# Changing a nanobody against a Rokubacteria HTH domain protein

The target is a DNA binding HTH domain-containing protein from unclassified Candidatus Rokubacteria.

Target sequence: MTASWHDAVAGFKRRLLTEALVGAGGNRTHAAEALGLQRTHLLRLIRELGVVVPRGPRPAPARKRRSAA

Starting nanobody, numbered sequentially along the chain: QVQLVESGGGLVQAGDSLTLSCAASGRLRGILVMGWFRQHPGKEREFVASISFGLRRNYYADSVKGRFTISRDDVKNMVYLQMNSLKPEDTAVYYCAAFRYLPSPNRGEVKEYWGQGTQVTVSS

Predicted structure:
Amino acid sequence: MTASWHDAVAGFKRRLLTEALVGAGGNRTHAAEALGLQRTHLLRLIRELGVVVPRGPRPAPARKRRSAA
Amino acid sequence: QVQLVESGGGLVQAGDSLTLSCAASGRLRGILVMGWFRQHPGKEREFVASISFGLRRNYYADSVKGRFTISRDDVKNMVYLQMNSLKPEDTAVYYCAAFRYLPSPNRGEVKEYWGQGTQVTVSS
Repeated sequence: MTASWHDAVAGFKRRLLTEALVGAGGNRTHAAEALGLQRTHLLRLIRELGVVVPRGPRPAPARKRRSAA
Repeated sequence: QVQLVESGGGLVQAGDSLTLSCAASGRLRGILVMGWFRQHPGKEREFVASISFGLRRNYYADSVKGRFTISRDDVKNMVYLQMNSLKPEDTAVYYCAAFRYLPSPNRGEVKEYWGQGTQVTVSS
């Protein structure tokens, strides 16, 4: 059974991507440089691995304000 | 779970230097990144500098690169921001932040911890 291998590798990739993105303050170009990746490759990995990091360092939304109409 | 206490802020003149300190305590396992953000009056917080622990890399916003240096003391659980050649536009509330990675199946999350902030005012 290789589920733990695939999960472990995916988890490690998510951790590295997250660390680089958070460290770079959300700057995708700087995060890609830190990992030795082209920016387009980084963006693909973010999508594939479901990494969610806001584009800027925003601690939290201020409040619910308007409907998504 | 993680407490961050900033210190070292104050009023200085343009060209002066200042060192900010951030003491981290509590459950520090899993912290990926610690760093500094600042908030100018009427604006949102912006990134200043960080240290990524696993990648062992320091990052700086373009506006502070070459003037600010971030450093870490692992024994004391301290992160420092040395600010040289301060300018009036550096005036802001400076916040220490720590980011914990929370792994889970098929995804991971980041928990953010923030200090209360320390005021830095640079007069011309």

Every structure and effect on binding described here is computed, not measured.

## Step 1: F to Y at position 99, Y to F at position 101

Binder F99 rests on target V22, and binder Y101 on target R15 and T18. Swapping the two rings is predicted to weaken binding, so the starting design stays. Both keep their partners, and the contacts do not explain the loss.

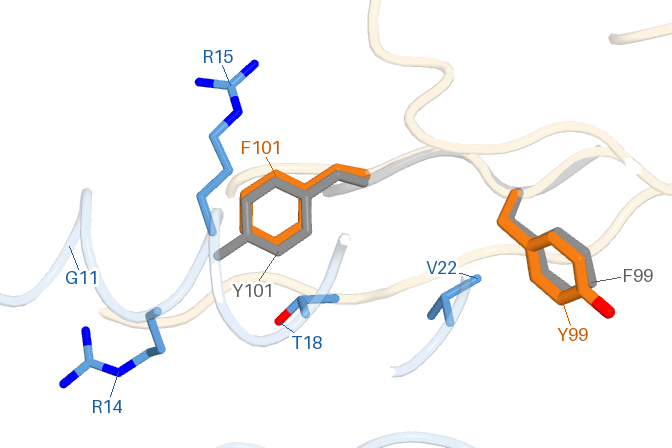
F to Y at position 99 and Y to F at position 101 near target R15, T18 and V22, with old side chains gray, new ones orange and target residues blue. Throughout, dashed lines are the polar contacts of just the one model drawn; the description keeps to bonds found in a majority of the models.

## Step 2: S to T at position 52, F to W at position 53

Binder S52 touches target E19, which also takes a hydrogen bond from the binder's backbone at F53. The prediction is weaker binding. T52 keeps its contact, but W53 only grazes E19, so the added bulk may disturb the loop's backbone.

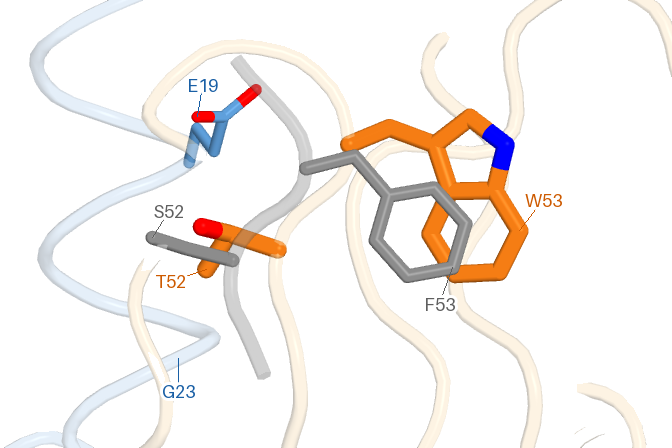
S to T at position 52 and F to W at position 53, with target E19 and G23.

## Step 3: L to D at position 32, L to K at position 55, G to D at position 108

Binder L32 lies against target R15, T18 and E19. Binder L55 covers target L16, E19, A20 and L35, while binder G108 skims target R14. These changes are predicted to weaken binding greatly. No reliable pose emerges; plausibly, burying charges in place of leucines costs too much, since charged groups must shed their water.

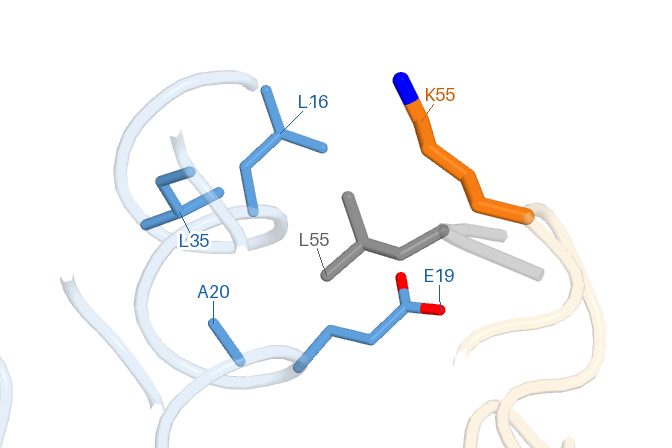
L to K at position 55, laid onto the earlier pose beside target L16, E19, A20 and L35.

## Step 4: L to H at position 55, Y to V at position 59, E to Y at position 112

Binder L55 occupies its mostly nonpolar patch, binder Y59 spans target G23, A24 and A34, and binder E112 brushes target R58. Predicted binding weakens. H55 has no stable contact, V59 reaches only G23, and Y112 meets target P54. Binder positions 53 to 55 lose their backbone hydrogen bonds to target E19, which probably outweighs a new one from binder S52.

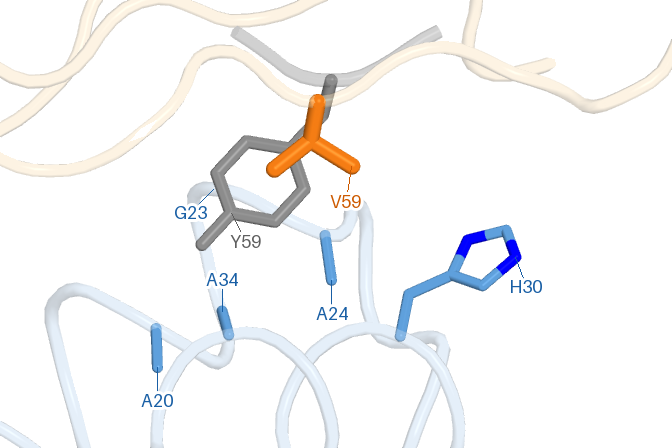
Y to V at position 59, with target G23, A24 and A34.

## Step 5: F to I at position 53, L to Y at position 55

Both binder residues hydrogen-bond to target E19 through their backbones. Predicted binding is about unchanged, and the starting design remains. I53 loses its bond; Y55 keeps its own and still touches target L16, but leaves target A20 and L35. A new hydrogen bond from binder D62 to target H30 may compensate.

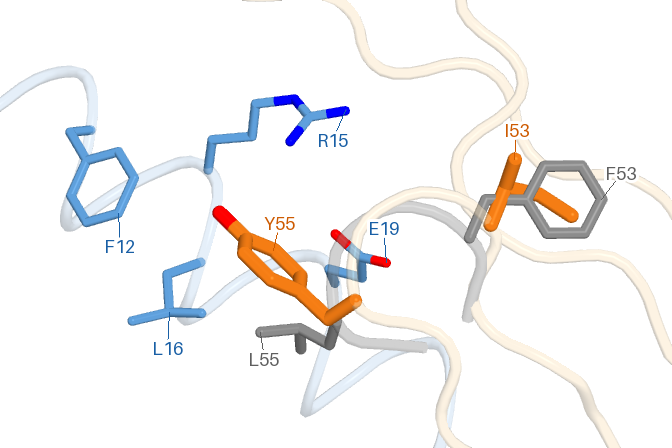
F to I at position 53 and L to Y at position 55 near target L16 and E19, with the old binder laid onto the new pose.

## Step 6: L to F at position 32, G to Y at position 54, E to L at position 109

Binder L32 touches target R15, T18 and E19. Binder G54 offers E19 a backbone hydrogen bond, and binder E109 has no lasting contact. Together the changes are predicted to strengthen binding, and all three enter the best design so far.

F32 covers target T18, E19 and V22. Y54 keeps the backbone bond and adds target L16, L109 remains unengaged, and binder D62 bonds to target H30. The rings likely cover more of the helix, though no single change can be credited.

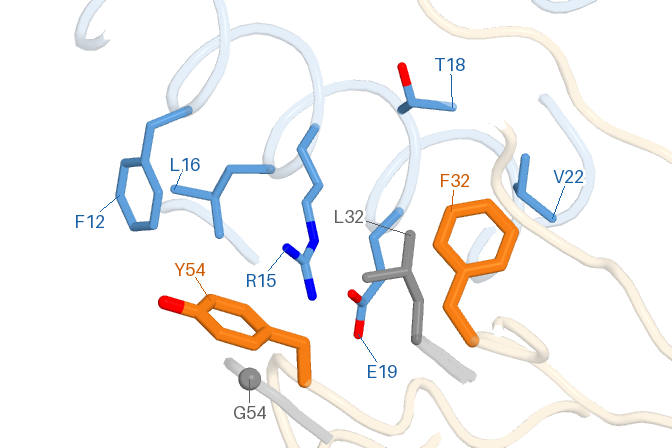
L to F at position 32 and G to Y at position 54, with target L16, T18, E19 and V22.

## Step 7: F to W at position 32, Y to F at position 54

Binder F32 reaches target V22, and binder Y54 leans on target L16. This pair is predicted to weaken binding. W32 trades V22 for target R15, while F54 adds target F12 and R15. Binder E112 also loses a salt bridge with target R58. Where a ring sits may matter more than how much it touches.

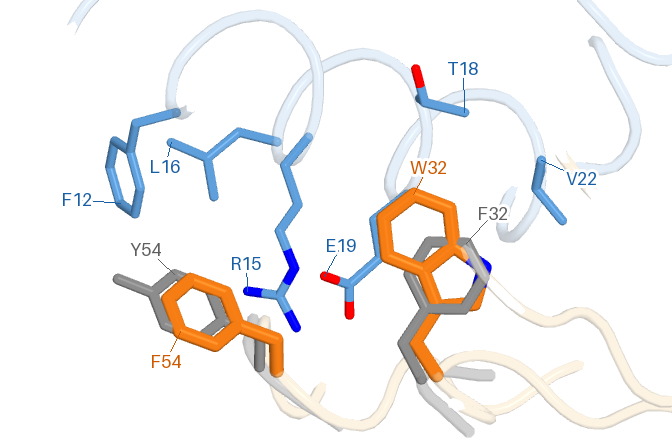
F to W at position 32 and Y to F at position 54, with target F12, R15, L16 and V22.

## Step 8: Y to I at position 54, Y to K at position 59, Y to E at position 101

These binder tyrosines meet the target at L16, around G23, and at R15 and T18, respectively. Replacing them weakens predicted binding sharply. The binder shifts, I54 lacks the backbone bond to target E19, and K59 keeps only G23. E101 forms a salt bridge with R15, which apparently cannot repay the lost contacts.

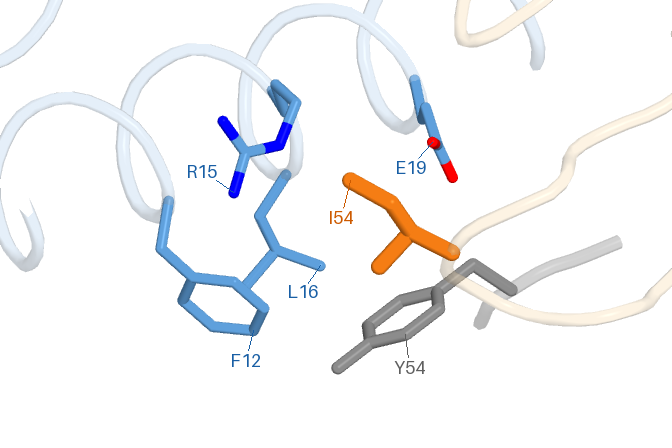
Y to I at position 54, with target F12, R15, L16 and E19.

## Step 9: F to D at position 53, N to Y at position 106

Binder F53 bonds through its backbone to target E19, and binder N106 grazes target R14 and L49. Predicted binding holds roughly level, and neither change is kept. D53 loses the bond while Y106 gains a backbone hydrogen bond with R14, so the effects may cancel.

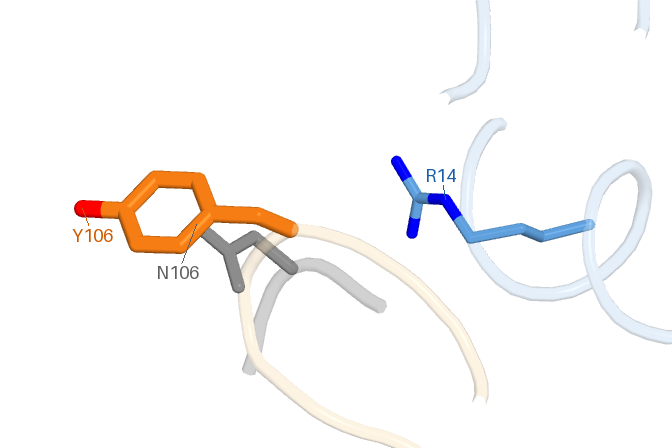
N to Y at position 106, beside target R14.

## Step 10: V to D at position 33, R to T at position 107

Binder V33 sits on target V22 and G23; binder R107 lightly brushes target R14, G50 and V52. Much weaker binding is predicted. D33 retains only V22, and T107 has no consistent partner. The likeliest cost is a carboxylate pressed against a nonpolar surface.

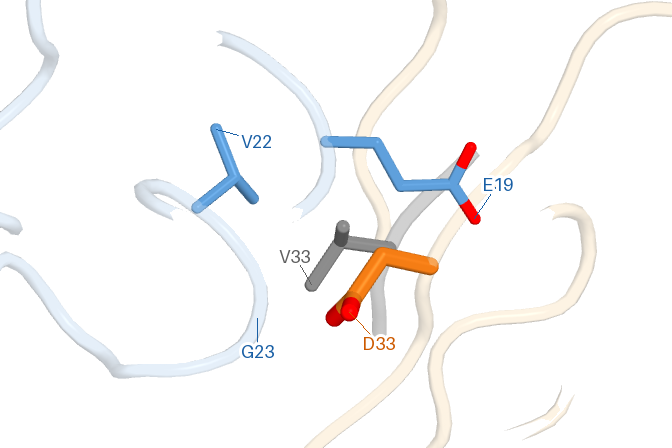
V to D at position 33, with target E19, V22 and G23.

## Step 11: Y to R at position 54, Y to P at position 59

Binder Y54 contacts target L16 and E19, and binder Y59 covers target G23, A24 and A34. The changes are predicted to weaken binding severely. The binder cannot be placed with confidence. Proline may distort the strand, besides removing a broad ring from the interface.

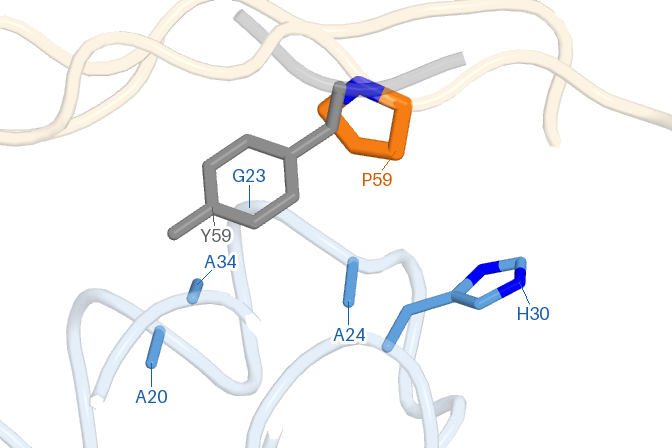
Y to P at position 59, with target G23, A24 and A34.

## Step 12: S to E at position 50, L to I at position 55, R to D at position 57

Binder S50 hydrogen-bonds to the backbone of target G23, binder L55 lies between target L16 and L35, and binder R57 touches target A34. Predicted binding weakens greatly, with no dependable pose. Glutamate may crowd the serine's site, and the new acids may be repelled by target E19 and E33.

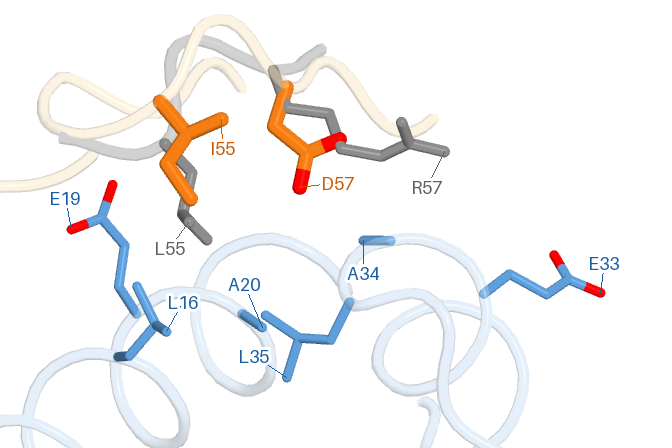
L to I at position 55 and R to D at position 57, laid onto the earlier pose near target E19, E33, A34 and L35.

## Step 13: Y to F at position 101, G to V at position 108

Binder Y101 rests on target R15 and T18, while binder G108 hardly reaches target R14. The pair is predicted to strengthen binding, and both join the best design so far.

F101 keeps the same partners, and V108 settles against R14, R15 and T18, although binder E112 loses its salt bridge with target R58. Valine supplies a side chain where glycine has none, a plausible source of the gain, but neither change is tested alone.

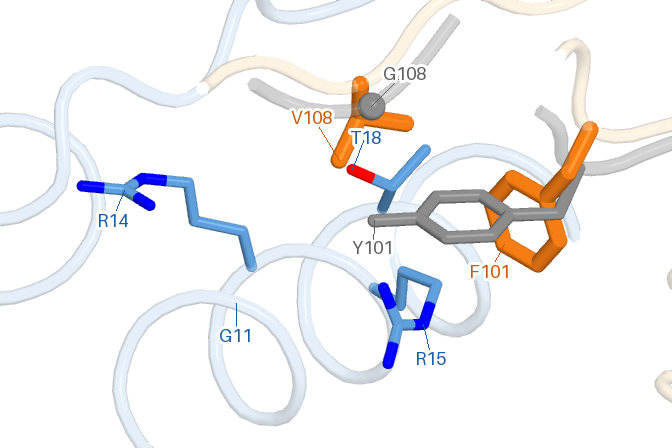
Y to F at position 101 and G to V at position 108, with target R14, R15 and T18.

## Step 14: Y to K at position 54, L to V at position 55, R to Q at position 57

Binder Y54 now lies against target E19, binder L55 fills its patch, and binder R57 meets target A34. The result is weaker predicted binding. K54 and Q57 preserve their contacts, but V55 loses target L16, A20 and L35. The shorter valine probably fills this patch less well.

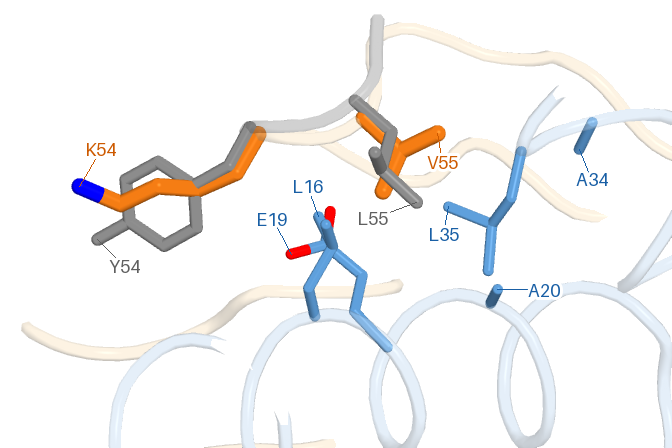
Y to K at position 54 and L to V at position 55, with target L16, E19, A20 and L35.

## Step 15: Y to R at position 54, R to M at position 57, F to L at position 99

These binder residues touch target E19, A34 and V22, respectively. Binding is predicted to weaken markedly, and no trustworthy pose shows why. Losing the ring over V22 could contribute, as could placing arginine near target R15.

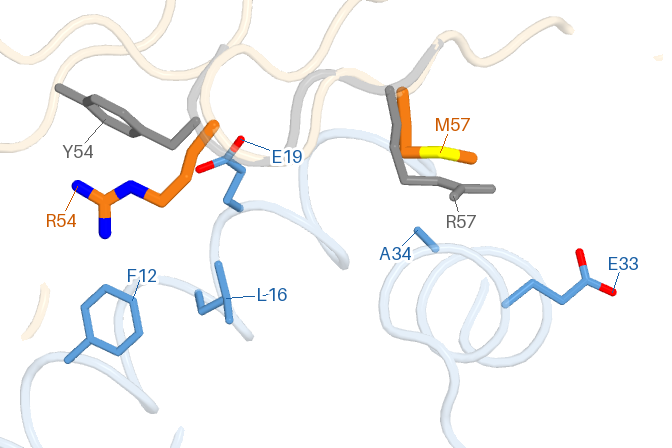
Y to R at position 54 and R to M at position 57, with target L16, E19, E33 and A34.

## Step 16: F to V at position 32, Y to R at position 54, F to L at position 101

The three binder rings line the target helix from R15 to V22. Removing them is predicted to weaken binding. The pose moves, V32 keeps only target E19, and L101 only target R15. R54 retains its backbone bond but sits close to R15. Reduced coverage and repulsion between like charges are both plausible costs.

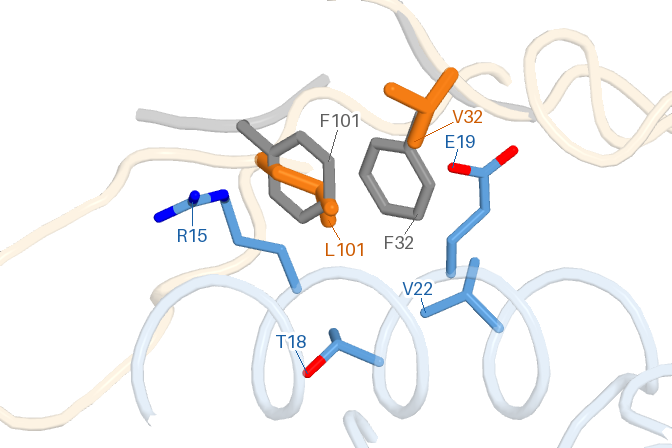
F to V at position 32 and F to L at position 101, with target R15, T18, E19 and V22.

## Step 17: S to K at position 50, L to V at position 55, R to H at position 57

Binder S50 bonds to target G23, binder L55 spans target L16, E19, A20 and L35, and binder R57 touches target A34. Predicted binding weakens. K50 bonds to the backbone of target V22 instead, V55 gives up L16 and A20 for A34, and H57 keeps A34. Binder V33 and F47 both lose G23, suggesting that the long lysine displaces its neighbors.

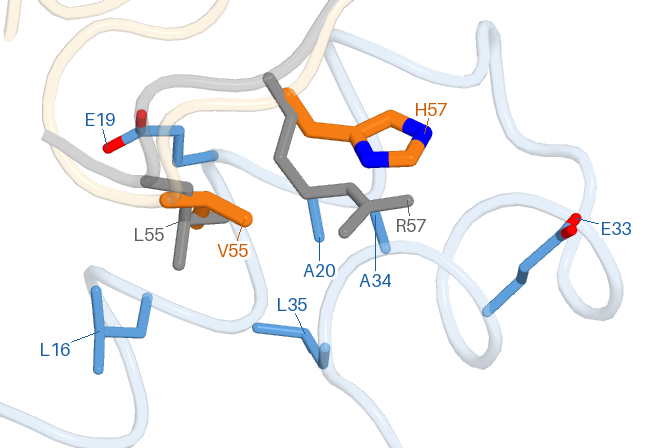
L to V at position 55 and R to H at position 57, with target L16, A20, A34 and L35.

## The final design

The best design overall comes from step 13. It carries F32, Y54, F101, V108 and L109, and is predicted to bind far more strongly than the start, with a confidently modelled interface.

Final sequence: QVQLVESGGGLVQAGDSLTLSCAASGRLRGIFVMGWFRQHPGKEREFVASISFYLRRNYYADSVKGRFTISRDDVKNMVYLQMNSLKPEDTAVYYCAAFRFLPSPNRVLVKEYWGQGTQVTVSS

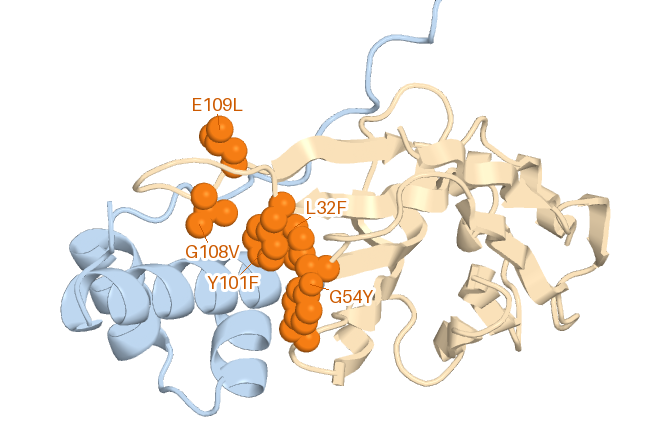
The final complex, with the target pale blue, the binder pale orange and side chains that differ from the start as orange spheres.

## What this target wants from a binder

The predictions favor nonpolar cover along the target helix from R14 to G23: phenylalanine at binder positions 32, 99 and 101, and valine at 33 and 108. They also favor a binder loop whose backbone at 53 to 55 hydrogen-bonds to target E19, with tyrosine at 54 and leucine at 55, though tyrosine at 55 appears tolerable. Around target G23, a small serine at binder position 50 and a broad tyrosine at 59 fit well.

Because every step combines changes, single-position preferences remain inferences. The predictions disfavor charges at binder positions 32, 33, 54 and 55, long charged side chains at 50, valine at 55, and losing the rings at 59, 99 or 101.